# Mutating a minibinder against an AB hydrolase-1 domain protein, one design at a time

The target is the AB hydrolase-1 domain-containing protein from Chloroflexota bacterium, and the binder is a 70-residue minibinder.

Target sequence: MGLLVGVSYLKDTGHQPVVVVGHSFGGAVVIAAGANSDHIKGVVALSPQTYGAGMVGQVAPRKLLVVHGKADTRLAFACGQQIYDMANEPKQLVLYEGAEHRLEECRDELEELLGNWIPETLSGEI

Starting binder: MEAMFFRIKDGLLLVERTSGDGEFFAVVHVKNREELRELLRLAIDDDYVFVFVKLDDGRLNAFIFRLKER

Modelled complex:
Amino acid sequence: MGLLVGVSYLKDTGHQPVVVVGHSFGGAVVIAAGANSDHIKGVVALSPQTYGAGMVGQVAPRKLLVVHGKADTRLAFACGQQIYDMANEPKQLVLYEGAEHRLEECRDELEELLGNWIPETLSGEI
Amino acid sequence: MEAMFFRIKDGLLLVERTSGDGEFFAVVHVKNREELRELLRLAIDDDYVFVFVKLDDGRLNAFIFRLKER
């Protein structure tokens, strides 16, 4: 069952707009979904791989947040940087010093960031 | 509909799981900021995608989709 089908199901049951969040491989999955669905308002890619994320320029005008740990030894943070560089505004890149692939080293900061970003994006308000 | 329980350091987060017929793996009704924070810890997992939606009363639901093609 693909993510786009799931988002369409949520739309058909009155659950829209949505913010999608994915990590690593899932980061590329949510970027692809965001490039292809009007029901998605925001995309959060955590430690994303570049493979499968080449359409990231088409996520706009939906919001994009890319998060990567600068100490990631599984997927170098250059991957997150490259995705951000290929994207169009509105976009945001957050790089955490000393954080590895699962971002455990910046857990409190990340939870604060997402805890603000997700509700703000869903409400469309200041 | 099936219920799924996540073990959280300070308690048990109750999650309803739609049996395999649906478009999502589980649903979480986020009651407060602490539950959102704990749920976001679980979002750092490459087996799942989390889809957040705002309810009419201002609360959030999280729908969890399992990535089957891994």

Nobody made or tested any binder described here; the structures and the effects on binding are all computed predictions.

## 1. V53R/K54F

Both mutations fell on strand 4 of the binder. V53 packed against the target's H15 and V18, and K54 lay against the target's L122. Carrying V53R/K54F, the binder was probably a stronger binder than the starting design, so it became the current lead. In the model, R53 hydrogen-bonded to the backbone of the target's L10 and packed along L10, Q16 and V18. F54 covered P119, L122, G124, E125 and I126. A likely reason is that an aromatic ring suited this largely nonpolar patch better than a charged lysine, though the two changes were not separated.

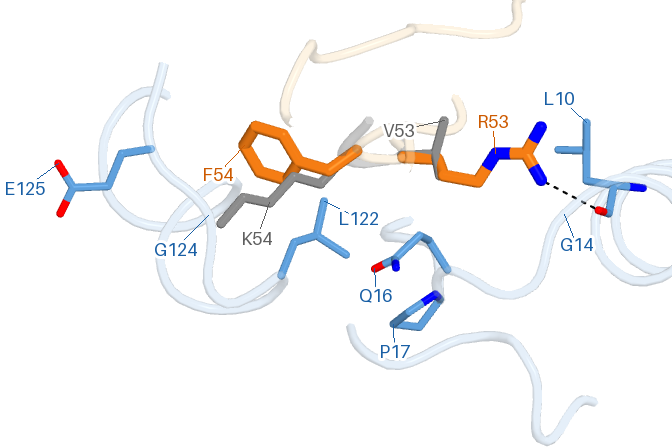
Close-up of V53R/K54F with the old side chains in gray, the new ones in orange and target residues, including L10, Q16, L122, G124 and E125, in blue. Dashes in these pictures mark polar contacts in a single prediction; a bond that most other predictions lack is treated as absent in the text.

## 2. L55I/L67E

L55, on strand 4, came near only the target's Q16. L67, in the loop near the C-terminus, packed on the target's F25 and V29. Adding L55I/L67E to the binder was predicted to make binding much weaker, and the current lead stayed in place. I55 sat much as L55 had. E67 touched G2, L3 and V29 and hydrogen-bonded to the backbone of L3, but its contact with F25 was gone. Probably that one polar contact did not repay putting a negative charge among nonpolar side chains.

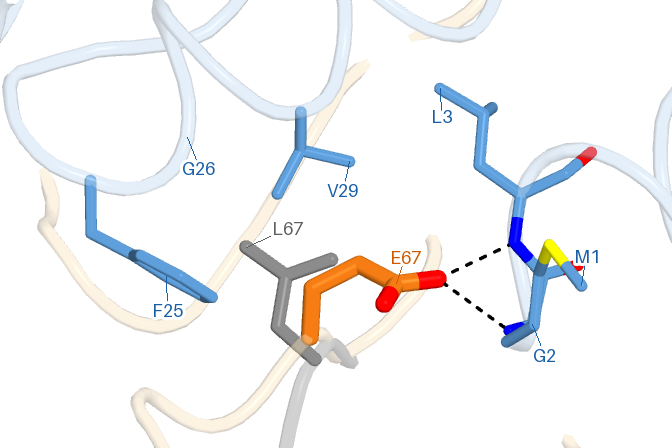
Close-up of L67E, with the target's M1, G2, L3, F25, G26 and V29.

## 3. E23L/R53Y

E23, in a binder loop, had no lasting contact with the target. R53 held its hydrogen bond to the backbone of L10 and packed on L10, Q16 and V18. As far as binding the target goes, E23L/R53Y was predicted to be detrimental, and the lead was kept. L23 found the target's G2, and Y53 still packed on L10, H15 and V18, but without the hydrogen bond. Losing that polar contact may have mattered, although the paired mutation leaves some doubt.

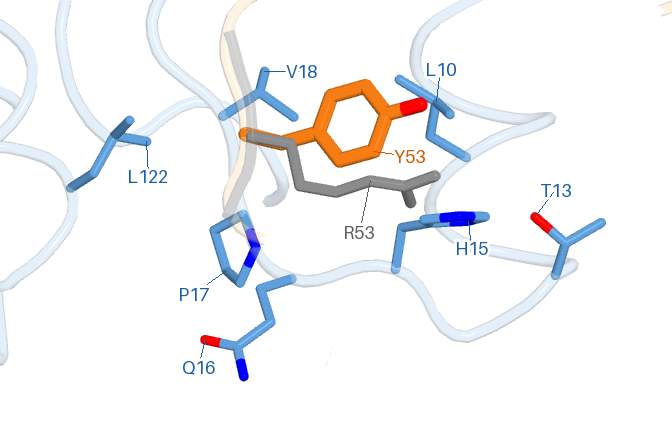
Close-up of R53Y, with the target's L10, T13, H15, Q16, P17, V18 and L122.

## 4. F54Y/L55W

F54 covered the target's P119, L122, G124, E125 and I126, while its neighbor L55 only brushed Q16. Variant F54Y/L55W was annotated, by prediction, as affinity-lowering, so it was not carried forward. Y54 gained a hydrogen bond to the backbone of E125 but no longer packed on P119 or I126, and W55 made no lasting contact. The added hydroxyl perhaps fitted this patch less well than a plain ring, but the bulky W55 could also have contributed.

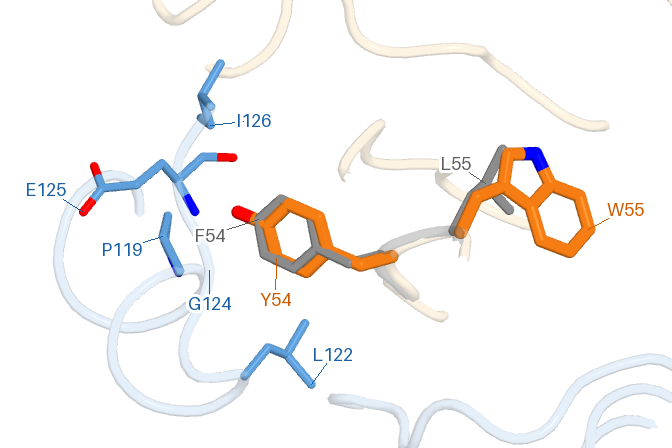
Close-up of F54Y/L55W, with the target's P119, L122, G124, E125 and I126.

## 5. E23V/D45T

E23 was still without a lasting partner, and D45, in the loop after helix 1, came only marginally close to the target's H23 and R102. Carrying E23V/D45T, the binder was probably no different a binder from the current lead, which was retained. V23 packed on the target's V5 and G6, and T45 sat where D45 had. The new nonpolar contact at position 23 apparently added little, or was offset by the other change.

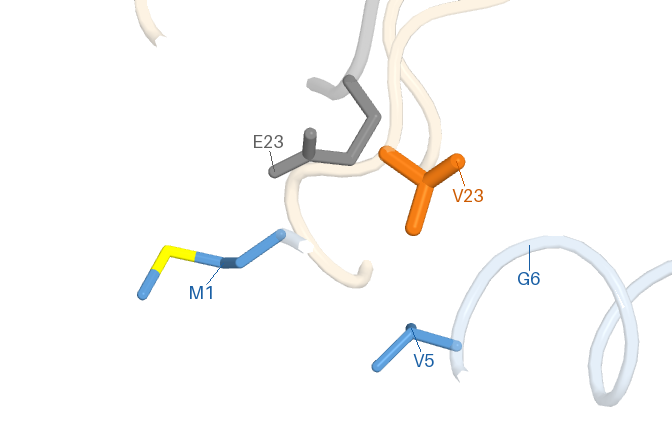
Close-up of E23V, with the target's M1, V5 and G6.

## 6. R33E/R53F

R33, on helix 1, formed a salt bridge with the target's E112, hydrogen-bonded to N116 and packed on G115 and I126. R53 made its usual contacts with L10, Q16 and V18. Adding R33E/R53F to the binder was expected to make binding weaker, and the lead stood. E33 kept no lasting contact, which fits a negative charge placed near the target's acidic E112. F53 packed on L10, H15 and V18 but lacked arginine's hydrogen bond. Either change could have been responsible.

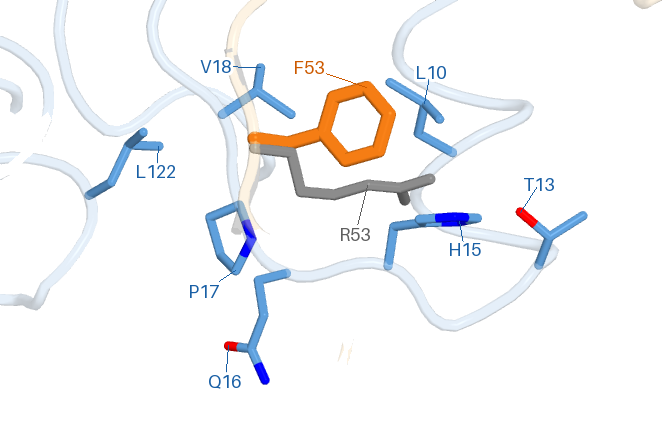
Close-up of R53F, with the target's L10, T13, H15, Q16, P17, V18 and L122.

## 7. F25L/N32G

F25, on strand 3, had no lasting target contact, and N32, in the loop before helix 1, only grazed I126. As far as binding the target goes, F25L/N32G was predicted to be strongly detrimental, and the lead did not change. Neither new residue touched the target steadily. Nearby, R33 lost its packing on I126 and R41 its packing on R107. Those losses are modest beside so large a drop, so the contacts do not fully explain it.

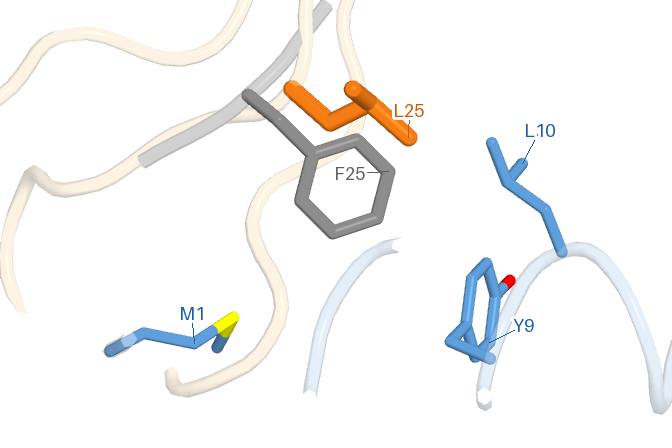
Close-up of F25L, with the target's M1, Y9 and L10.

## 8. N32D/D46G

N32 again had only its faint contact with I126, and D46, in the loop after helix 1, lay at the edge of the target's H23, S24 and F25. Variant N32D/D46G was annotated, by prediction, as strongly affinity-lowering, and the lead was kept. D32 and G46 made no lasting contacts, and R41 on helix 1 lost its salt bridge with the target's E111. That lost charge pairing may be part of the reason, but which mutation caused it is unclear.

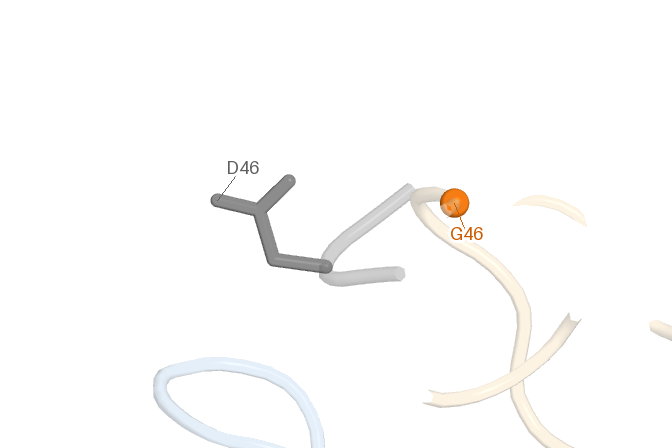
Close-up of D46G, with the old binder laid onto the new pose; no target residue is close enough to be drawn.

## 9. V51Y/R53L

V51, on strand 4, packed on the target's L10, V18 and V20, beside R53 with its hydrogen bond to the backbone of L10. Carrying V51Y/R53L, the binder was probably a much weaker binder than the current lead, which remained. The whole pose shifted: Y51 and L53 now made the backbone pairings with the target's V21 and V19 that F50 and F52 had made before. Tyrosine is far bulkier than valine, so it may not have fitted the old arrangement, though R53L could have helped to unsettle it.

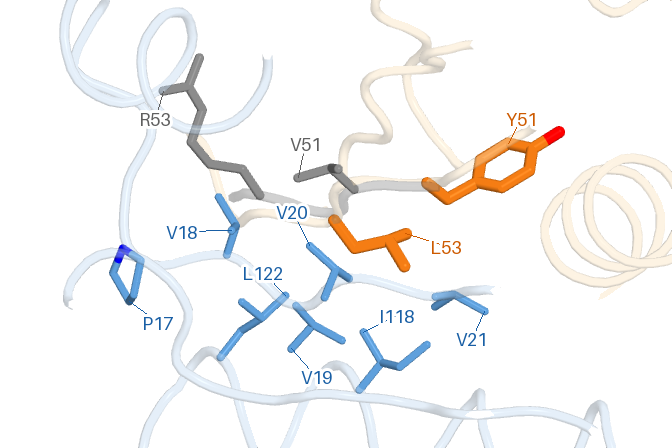
Close-up of V51Y/R53L, with the target's P17, V18, V19, V20, V21, I118 and L122.

## 10. F63Y/K68P

F63, on strand 5, packed on the target's L10. K68, in the C-terminal loop, had no lasting contact. Adding F63Y/K68P to the binder was predicted to make binding tighter, and this design became the current lead. Y63 still packed on L10, and P68 touched nothing steadily. The contacts were essentially unchanged, so they do not show where the gain came from.

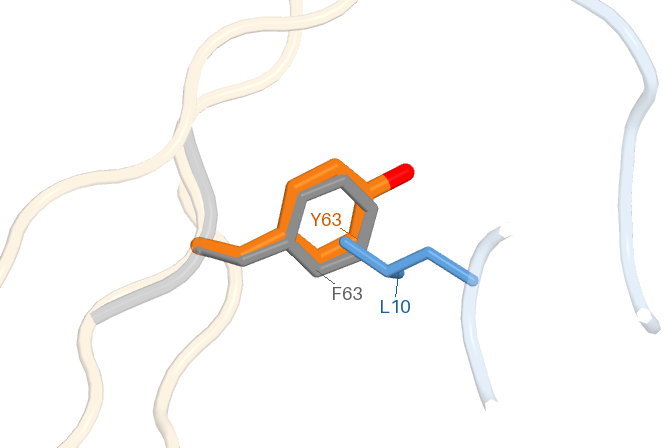
Close-up of F63Y, with the target's L10.

## 11. I44L/R70Q

I44, in the loop after helix 1, packed on the target's H23, R102 and L110, and its backbone hydrogen-bonded to R102. R70, the last residue, packed on F25. As far as binding the target goes, I44L/R70Q was predicted to be detrimental, and the lead was retained. L44 packed on R102, L103 and L110 but no longer on H23, while Q70 still reached F25. Leucine's different shape may have suited the pocket less well, but the loss of R70's charge cannot be excluded.

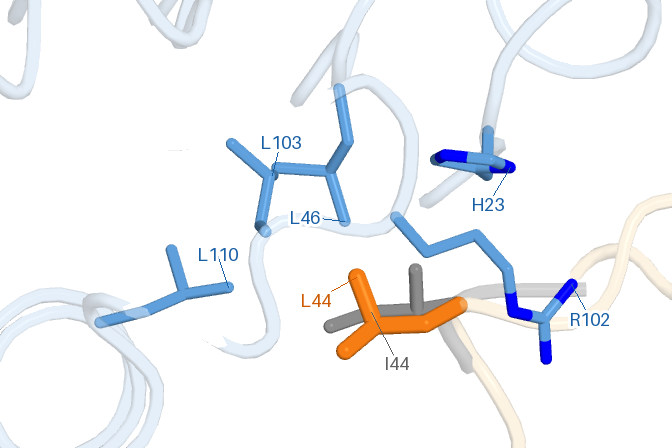
Close-up of I44L, with the target's H23, L46, R102, L103 and L110.

## 12. F25Y/I44V

In the current lead, F25 packed on the target's Y9, and I44 kept its contacts with H23, R102 and L110. Variant F25Y/I44V was annotated, by prediction, as affinity-preserving, so the lead did not change. Y25 made no lasting contact. V44 kept H23 and R102 but lost L110, as might be expected of a smaller side chain. Neither loss appeared to cost much in this pairing.

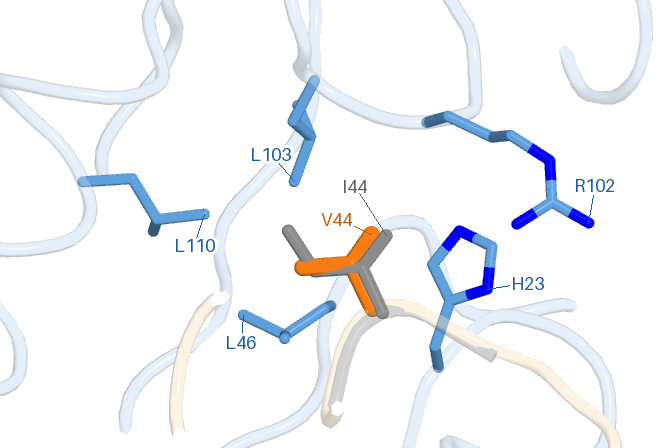
Close-up of I44V, with the target's H23, L46, R102, L103 and L110.

## 13. E23Q/F54L

E23 had no lasting contact, and F54 packed on the target's P119, L122, G124 and E125. Carrying E23Q/F54L, the binder was probably a weaker binder than the current lead, which stayed. Q23 was as idle as E23, while L54 held only L122. R53 next door also lost its hydrogen bond to the backbone of L10. Leucine is smaller than phenylalanine and has no ring, so it probably covered too little of the patch.

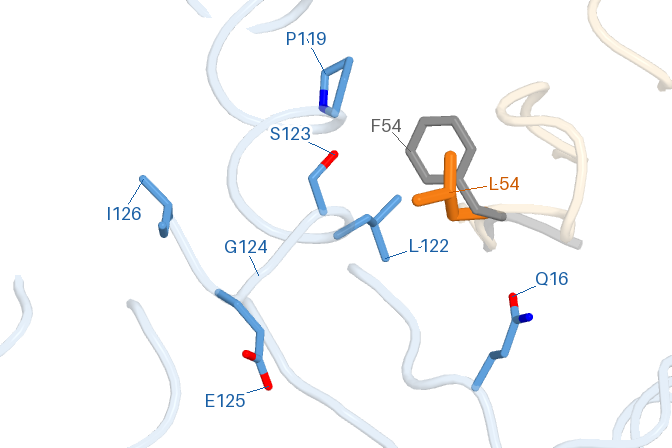
Close-up of F54L, with the target's Q16, P119, L122, S123, G124, E125 and I126.

## 14. A43D/F52W

A43, at the end of helix 1, lay near the target's V21 and H23. F52 paired backbone to backbone with V19, and its side chain packed on V21 and I118. Adding A43D/F52W to the binder was expected to make binding much weaker, and the lead was kept. D43 made no lasting contact. W52 kept the backbone pairing and I118 but lost V21. The larger ring may have fitted poorly, and a charge near V21 may have hurt too; the pair does not say which.

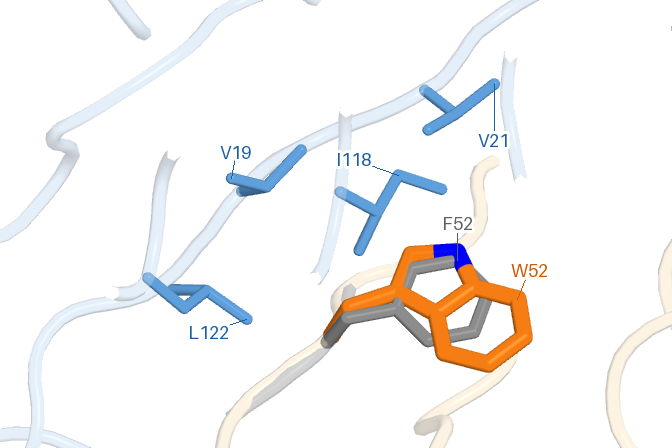
Close-up of F52W, with the target's V19, V21, I118 and L122.

## 15. R17Y/E23R

R17, on strand 2, and E23 both lacked lasting target contacts. As far as binding the target goes, R17Y/E23R was predicted to be neutral, and the lead remained. Y17 and R23 made no lasting contacts either, which fits the lack of effect.

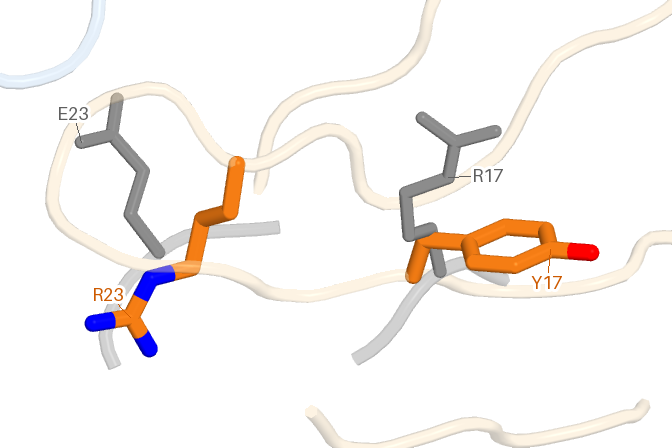
Close-up of R17Y/E23R, with the old binder laid onto the new pose; no target residue is close enough to be drawn.

## 16. F25M/L36E

F25 packed on the target's Y9, and L36, on helix 1, packed on I126. Variant F25M/L36E was annotated, by prediction, as strongly affinity-lowering, and was not carried forward. M25 still reached Y9. E36 came only marginally close to G115 and P119 and lost I126. A negative charge in a nonpolar spot is the likelier culprit, though F25M was not tried alone.

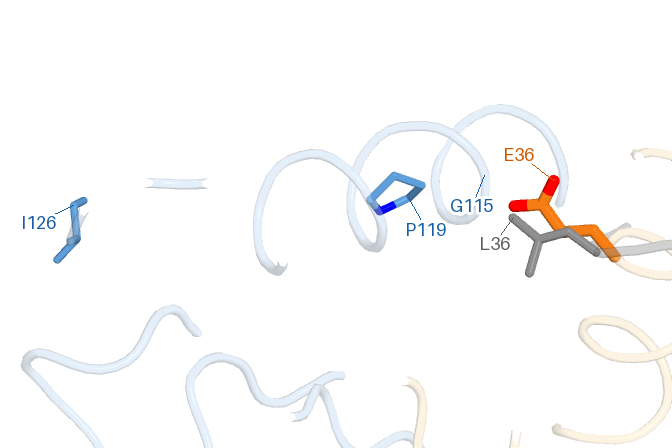
Close-up of L36E, with the target's G115, P119 and I126.

## 17. G22P/L40I

G22, in a binder loop, touched nothing steadily, and L40, on helix 1, packed on the target's L114. Carrying G22P/L40I, the binder was probably a stronger binder than the current lead, and it took over that place. I40 packed on both E111 and L114, and nearby L36 also reached P119. The extra packing may have helped, but P22 made no lasting contact and its share is unknown.

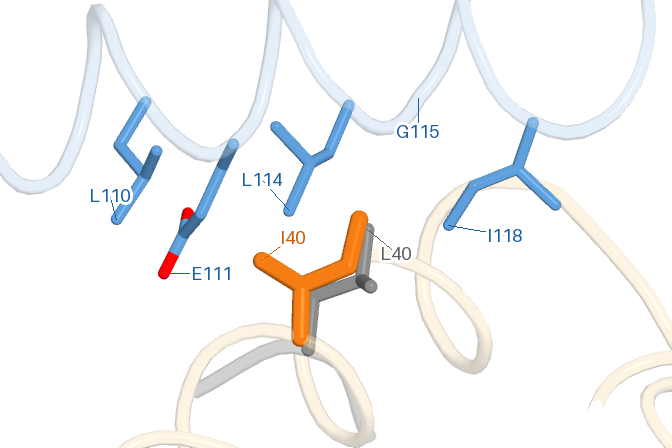
Close-up of L40I, with the target's L110, E111, L114, G115 and I118.

## 18. F6R/F50L

F6, on strand 1, had no lasting target contact, and F50, on strand 4, paired backbone to backbone with the target's V21. Adding F6R/F50L to the binder was predicted to make binding weaker, and the lead stayed. R6 touched nothing steadily, and L50 kept the pairing. On helix 1, however, L36 lost G115 and P119, and R33 lost I126. Why these mutations would disturb the helix is not evident from the contacts.

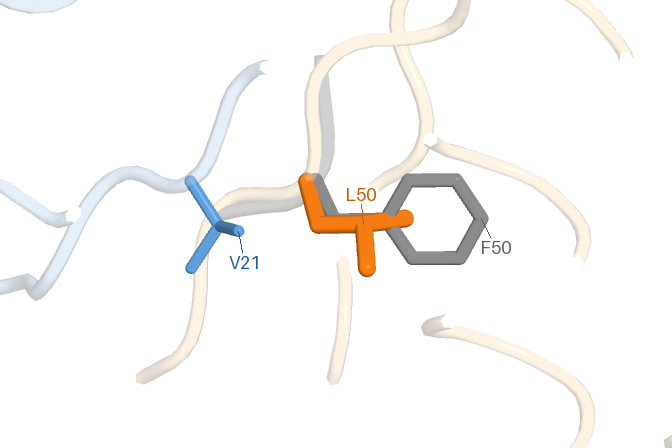
Close-up of F50L, with the target's V21.

## 19. A43V/D46L

A43 lay near the target's V21 and H23, and D46 near H23, S24 and F25, all weakly. As far as binding the target goes, A43V/D46L was predicted to be detrimental, and the lead was kept. V43 packed on V21 and G22, but L46 made no lasting contact, I44 lost L110 and L36 lost P119. The larger valine may have crowded its neighbors, though D46L might equally be to blame.

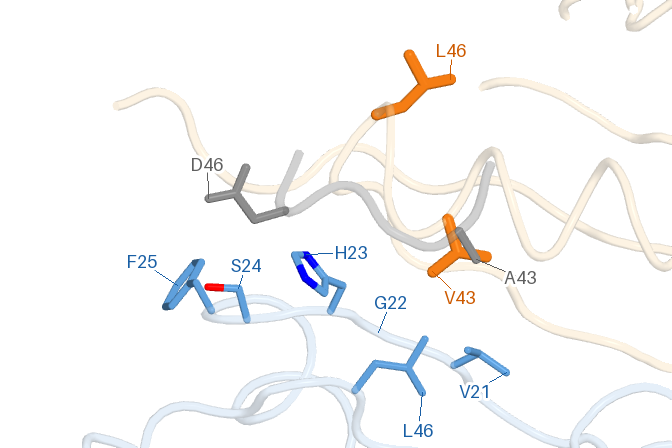
Close-up of A43V/D46L, with the target's V21, G22, H23, S24, F25 and L46.

## The best design

The overall best was the design from trial 17, carrying V53R, K54F, F63Y, K68P, G22P and L40I. It was predicted to bind far better than the starting binder.

Final binder: MEAMFFRIKDGLLLVERTSGDPEFFAVVHVKNREELRELIRLAIDDDYVFVFRFLDDGRLNAYIFRLPER

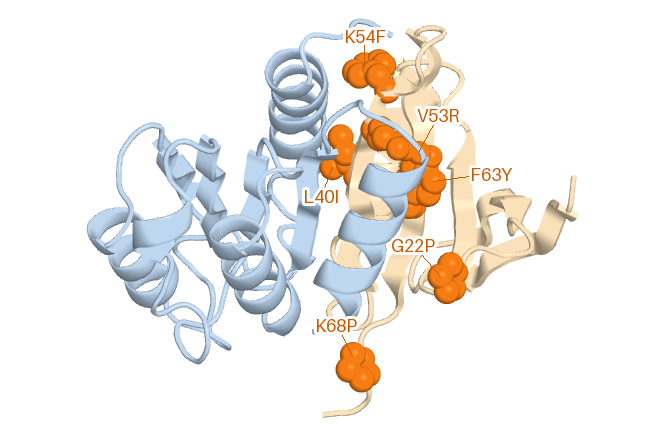
The whole final complex, with the target in pale blue, the binder in pale orange and the side chains that differ from the start as orange spheres.

## What this target wants from a binder

The predictions favored a strand 4 that pairs with the target's V19 and V21 through F50 and F52, with a compact V51 facing L10, V18 and V20. Position 53 favored arginine, which combines packing with a hydrogen bond to the backbone of L10; tyrosine, phenylalanine and leucine all fared worse, though always alongside another mutation. Position 54 favored phenylalanine over the patch around L122 and G124, with tyrosine and leucine both behind it, again in pairs.

On helix 1, the predictions favored a nonpolar residue at 36, isoleucine at 40, and positive charge at 33 and 41 near the target's E111 and E112. Isoleucine served well at 44, where valine appeared tolerable and leucine less so. Position 67 favored a nonpolar side chain against F25 and V29.

What to avoid, on these predictions, is acid at 33, 36 or 67, and bulk at 51. N32 is best left alone, since both designs that changed it fell sharply, for reasons the contacts do not show. Position 23 looked more forgiving: valine and arginine there changed little.